# Substitutions in a minibinder against an Amycolatopsis japonica protease

## The starting interface

The starting design was a helical minibinder of 64 residues, modelled against a papain-like cysteine protease family protein from Amycolatopsis japonica. All structures and binding effects described here were computed, not measured.

Target sequence: MRKPFRSMVAVAVAVAGLSFGSPVTATAATAAYPDSYENDISMRVQEHSMWCWAASGSTLAAFHGVSVSQTKFCQYVHGGTGTTCADEGAWLREIQPAFEKLGFSSSGTTSKSVSYETIQRELSSGRPIPTDIHWRSGGGHIQLLYGYDKDGELIYWGDPGPDSERYNWGTYDYYLSNDSFTWAESLVGVKR

Starting binder: MSLLEKFVEVLDRLLERRKINARIYAAILRALQRRSGELSSAELRREFMELLREYRAEFRRERR

Co-folded model of the target and the binder:
Amino acid sequence: MRKPFRSMVAVAVAVAGLSFGSPVTATAATAAYPDSYENDISMRVQEHSMWCWAASGSTLAAFHGVSVSQTKFCQYVHGGTGTTCADEGAWLREIQPAFEKLGFSSSGTTSKSVSYETIQRELSSGRPIPTDIHWRSGGGHIQLLYGYDKDGELIYWGDPGPDSERYNWGTYDYYLSNDSFTWAESLVGVKR
Amino acid sequence: MSLLEKFVEVLDRLLERRKINARIYAAILRALQRRSGELSSAELRREFMELLREYRAEFRRERR
Repeated sequence: MRKPFRSMVAVAVAVAGLSFGSPVTATAATAAYPDSYENDISMRVQEHSMWCWAASGSTLAAFHGVSVSQTKFCQYVHGGTGTTCADEGAWLREIQPAFEKLGFSSSGTTSKSVSYETIQRELSSGRPIPTDIHWRSGGGHIQLLYGYDKDGELIYWGDPGPDSERYNWGTYDYYLSNDSFTWAESLVGVKR
Repeated sequence: MSLLEKFVEVLDRLLERRKINARIYAAILRALQRRSGELSSAELRREFMELLREYRAEFRRERR
């Protein structure tokens, strides 16, 4: 039994159904992206008060199979030696060098908030998206988009904040702008 | 926003857009409330989306 026909088809269909939502709309027009998708990130808690970007960035690196501590990620961004790195913020454009030093083939492109189509394309291609939200009270926060569901126009994000819900979700419209924050920037296309 | 408020927001949008009806709205909300003490936020979200797909399939059949 060298070609177990059923194992490839059955497993792929079952896993694809769970990974892509409905395994195919029965309609003649196949959707460009699955109705839902979820990347299996292991969201980290930020180890220092200004390190949302280090937690989110090292989470993304680990998702792509590149193990790096938050301190080492920080050192690629801010410098430092040994076991130390400054507790300072970073913009999304400033974390790109860390991915380059970790050997990623693309450190991504910064942009504003992105369309729901872009979210579907990137996430279903295995590319979680670092985001920068700006609090209406002042300051920013870097998180990691990892999943979506088109039926509710939902997005899922990991939040490194020590007191935050680690895996959060809401509508795309909520994430774009709400009473607490606006979605200011994204880092799209980080890939190994 | 509380977990319940998130589900209500989604259901309200779907009702407004004629994607579900009031019976389905109430059925989904009742099912989630029974489960909310048993599941994490992410698990309950998954159950919500599964229920929604099942009821939406029923809803589309009823409209034919």

The binder laid helices 1 and 3 against a site made largely of strands. Binder L3, K6, F7, S41 and R45 gathered around target W169, M49 lay against target L154, and several arginines paired with the target's acidic side chains. Each round altered the template, meaning the best design up to that point.

## Around target W169

Round 1 tested S41→T in helix 3, where the serine hydrogen-bonded to target E165 and W169. The result was a large predicted loss, and the variant could not be placed reliably. Threonine keeps the hydroxyl, so its extra methyl group may have crowded the site or strained the helix.

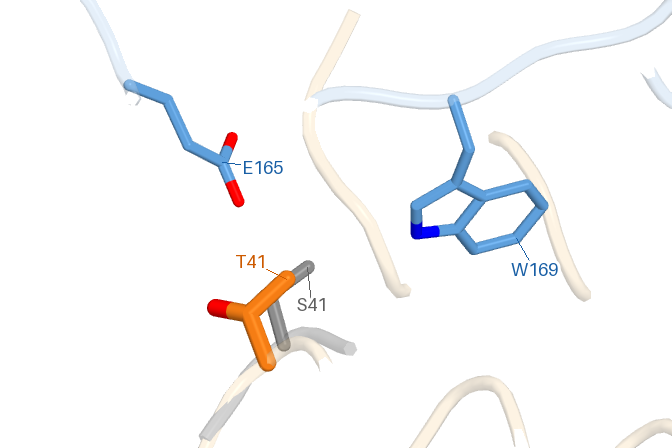
S41→T overlaid on the template's pose near target E165 and W169, with the old side chain gray, the new one orange and target residues blue. Dashes in these pictures mark polar contacts in a single prediction; some don't hold up in repeat predictions, and the text doesn't count them.

In round 2, L3→N replaced a helix 1 leucine that rested on target W169. The variant ranked higher and became the template. N3 only grazed W169, but binder R45 gained a hydrogen bond to target Y146. Binder S41 added a backbone hydrogen bond to W169 and now packed against E165 instead of hydrogen-bonding to it. The benefit may therefore have been indirect, through the seating of helix 3.

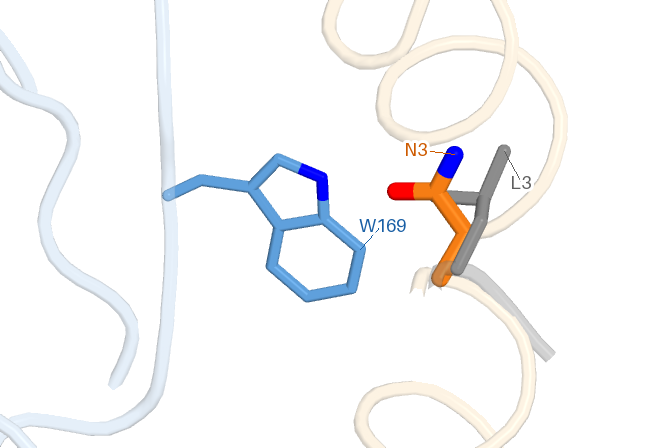
L3→N beside target W169.

## Helix 3 and the target's strands

Round 3 introduced M49→Q at a methionine that lay against target D149 and L154. Predicted affinity fell sharply, and no dependable pose emerged. Glutamine is similar in length, but its polar amide probably made a poor partner for the leucine.

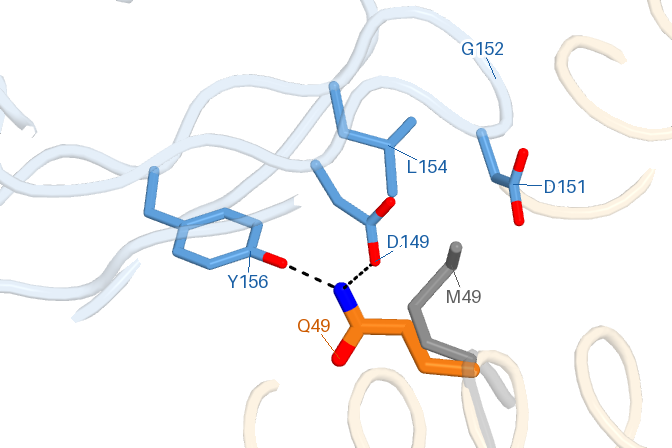
M49→Q near target D149, D151, L154 and Y156.

R45→N, in round 4, removed an arginine that formed a salt bridge with target E38, hydrogen-bonded to Y146 and packed against Y156 and W169. This design ranked lower. N45 made only a backbone hydrogen bond to W169, and the binder shifted, bringing its V10 onto W169 while its K6 lost target N168. Asparagine was presumably too short to take over arginine's contacts.

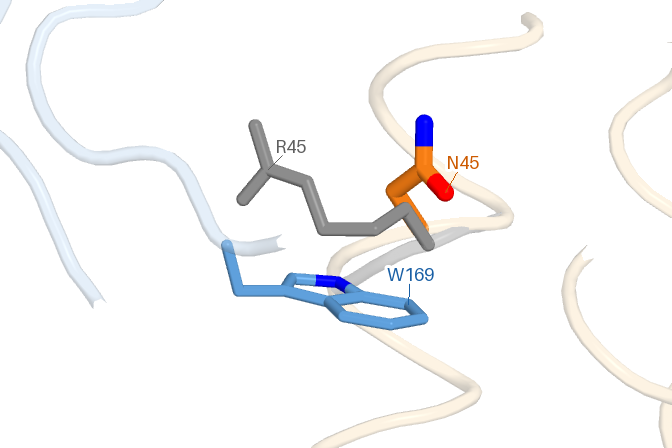
R45→N beside target W169, with the earlier binder overlaid on the new pose.

Round 5 tried R45→I at the same arginine, which linked target E38 to the nearby aromatic rings. It was predicted to diminish binding greatly, and the model gave no trustworthy placement. A short, branched hydrocarbon offers neither charge nor hydrogen bonds, which likely mattered here.

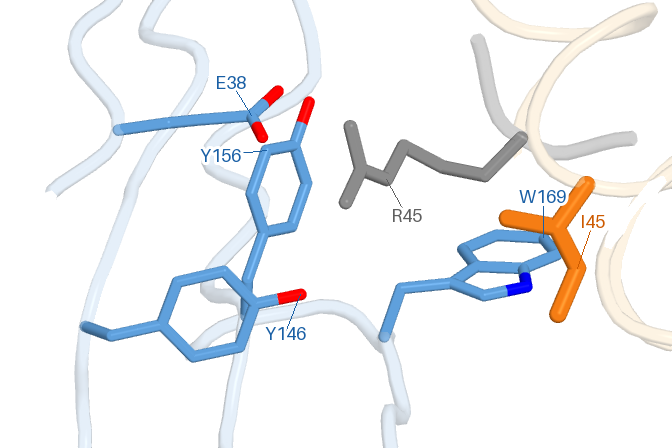
R45→I among target E38, Y146, Y156 and W169.

Round 6 returned to the methionine on target D149 and L154 with M49→H. The variant ranked far lower, with its position on the target unresolved. Together with the glutamine result, this suggested a need for a flexible, nonpolar side chain.

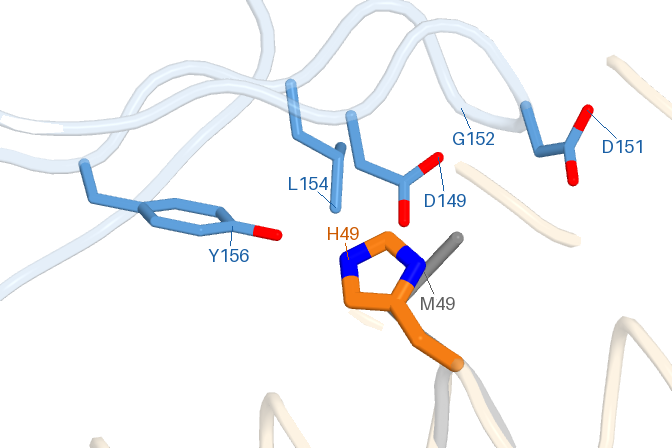
M49→H overlaid on the template's pose near target D149, L154 and Y156.

In round 7, R45→K exchanged the arginine paired with target E38 and Y146 for another positive residue. Predicted affinity fell. K45 still lay against Y156 and W169 but bonded to neither E38 nor Y146, and the pose moved, pairing binder R17 with target D173. Charge alone was apparently insufficient without arginine's longer reach and broad guanidinium group.

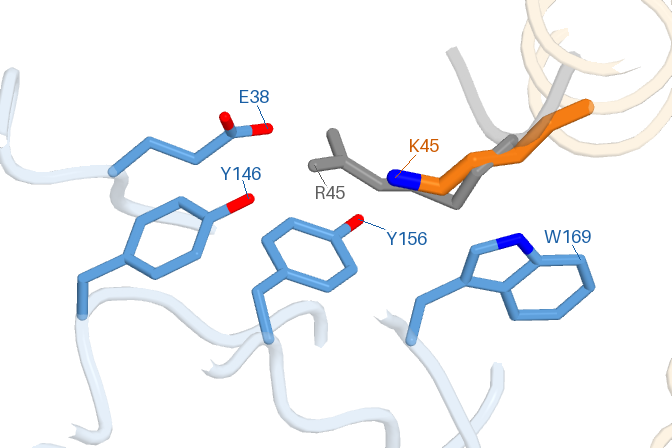
R45→K among target E38, Y146, Y156 and W169.

Round 8 made S41→E, at the serine that touched target E165 and hydrogen-bonded to W169. A steep predicted loss followed, without a credible docked arrangement. Glutamate would put negative charge near E165, and the threonine result suggested that added bulk was also unwelcome.

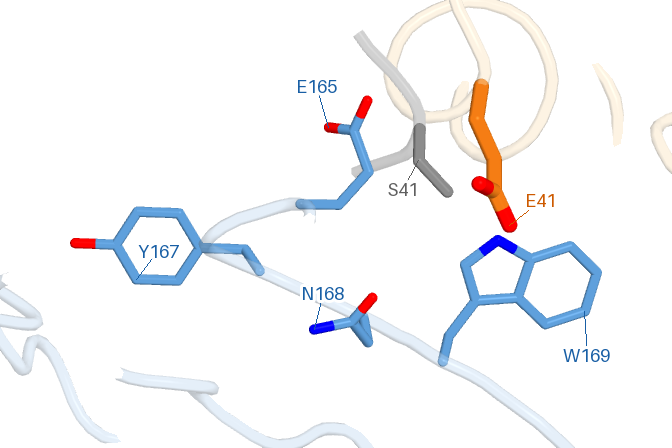
S41→E near target E165, Y167, N168 and W169.

The neighbouring binder alanine, which scarcely reached target Y167, was changed by A42→F in round 9. The substitution was predicted to diminish binding. F42 did pack against Y167, so the new contact did not explain the loss. A large nonpolar ring may have been ill suited to a spot near acidic target E38.

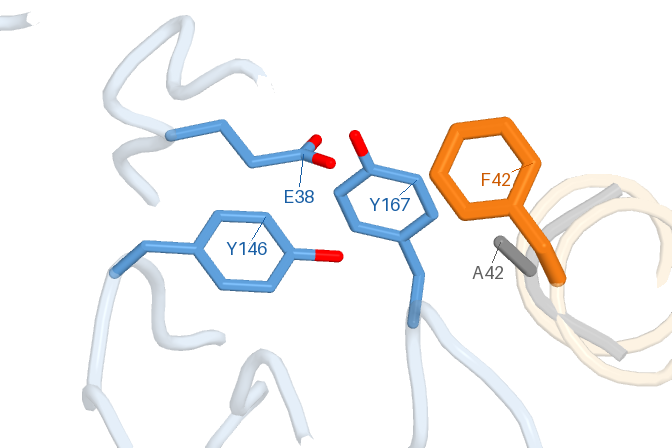
A42→F near target E38, Y146 and Y167.

## Helix 1 and the patch at target E38

Round 10 examined F7→N in helix 1, where the phenylalanine leaned on target W169. The design ranked much lower and yielded no reliable complex. Asparagine is polar and a weak helix former, so it may have disturbed the binder's own packing.

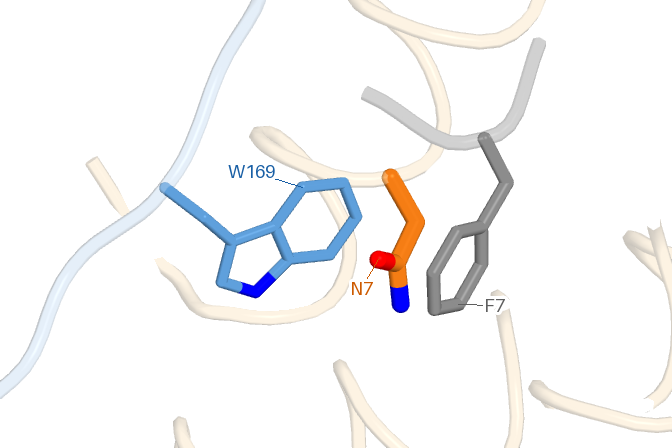
F7→N beside target W169.

In round 11, A42→R replaced the alanine at the fringe of target Y167. Predicted affinity rose, and this variant became the template, retaining N3. R42 packed against Y167 and formed a salt bridge with target E38, although binder S41 lost its backbone hydrogen bond to W169. Since phenylalanine had also reached Y167, the charge pairing was the likelier source of the gain.

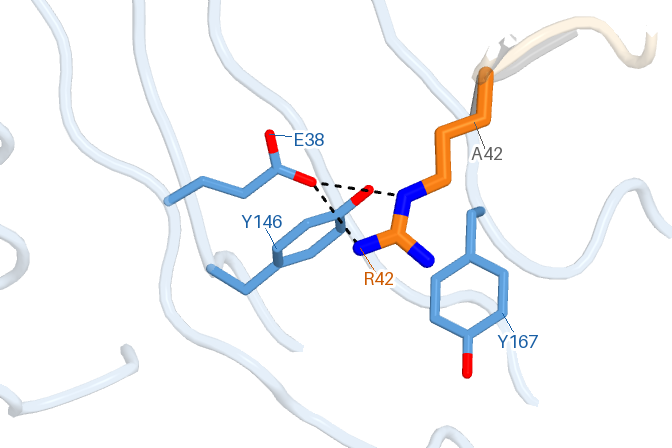
A42→R near target E38, Y146 and Y167.

Round 12 applied K6→I to a helix 1 lysine that hydrogen-bonded to target N168 and the W169 backbone while lying against W169. The predicted loss was large. I6 preserved the packing, and binder V10 reached target L154, but the lysine's hydrogen bonds were gone. Its polar tip thus appeared to be important.

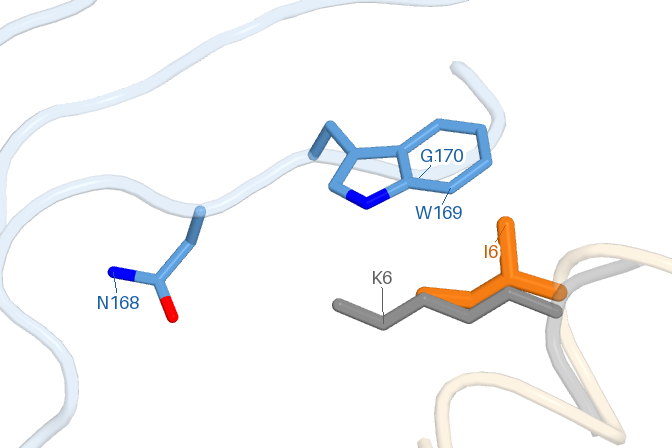
K6→I near target N168, W169 and G170.

N3→S, in round 13, shortened the asparagine that brushed target W169. It ranked below the template. S3 touched W169 just as faintly, so the contacts offered no explanation, but a small polar residue was evidently not enough to match asparagine.

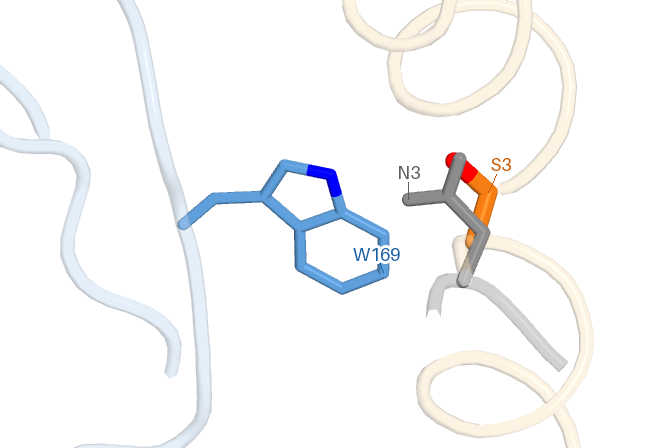
N3→S beside target W169.

Round 14 reversed a helix 3 charge with R46→E, at an arginine salt-bridged to target E38. Predicted affinity declined. E46 sat close to E38, probably turning an attraction into a repulsion.

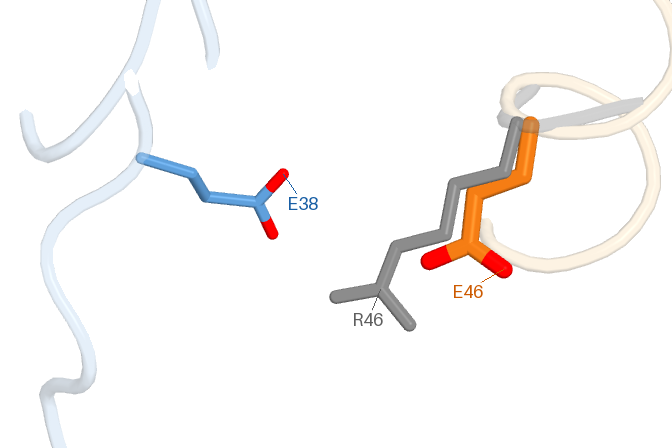
R46→E beside target E38.

In round 15, F7→L replaced the aromatic ring resting on target W169. The substitution was predicted to boost binding greatly and was kept. L7 itself made no persistent target contact, but other contacts along helix 1 rearranged. Binder K6 gained a salt bridge with target E165, V10 settled onto T171, and E9 moved from T171 to Y174, while R13 lost a salt bridge with E153. Unlike asparagine, leucine may have preserved the binder's nonpolar packing, while its smaller size relative to phenylalanine let the helix sit better.

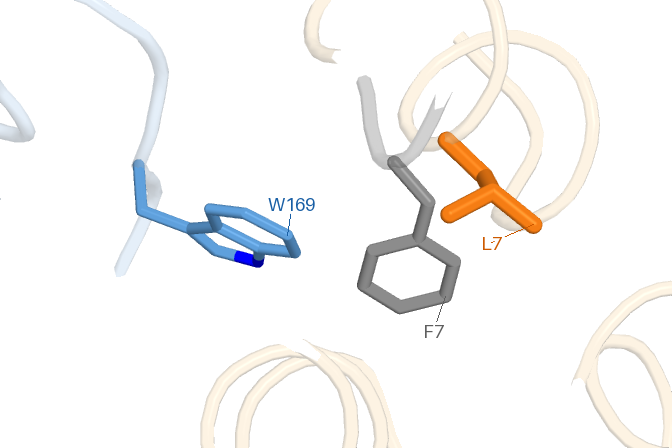
F7→L beside target W169.

## The assembled interface

The best design carried L3→N + F7→L + A42→R. It ranked far higher than the starting design, and its interface was predicted with confidence.

Final binder: MSNLEKLVEVLDRLLERRKINARIYAAILRALQRRSGELSSRELRREFMELLREYRAEFRRERR

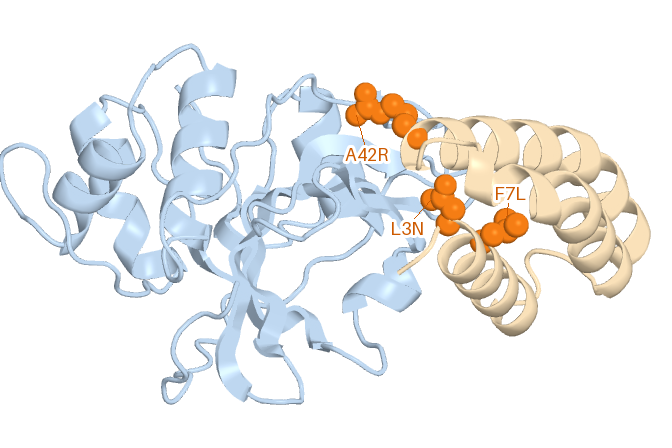
The final complex, with the target pale blue, the binder pale orange and the side chains that differ from the start shown as orange spheres.

The predictions favored a binder that surrounded target W169 and supplied positive charge to the acidic residues nearby. Binder positions 6, 41, 45 and 49 appeared to carry the interface. Position 6 needed lysine's hydrogen-bonding tip, 41 a small serine, 45 an arginine spanning target E38 and the aromatic rings, and 49 a nonpolar methionine against target L154.

Arginine was also preferred at binder position 42, and over glutamate at 46, both near target E38. Leucine at 7 and asparagine at 3 did best, seemingly through indirect effects. Binder R13 and R53 formed salt bridges with target aspartates but were never varied.

The models argued against negative charge near target E38 or E165, extra bulk at binder position 41, polar replacements at 7 or 49, and shorter side chains at 6 or 45. More nonpolar contact did not by itself raise predicted affinity, as phenylalanine at 42 showed.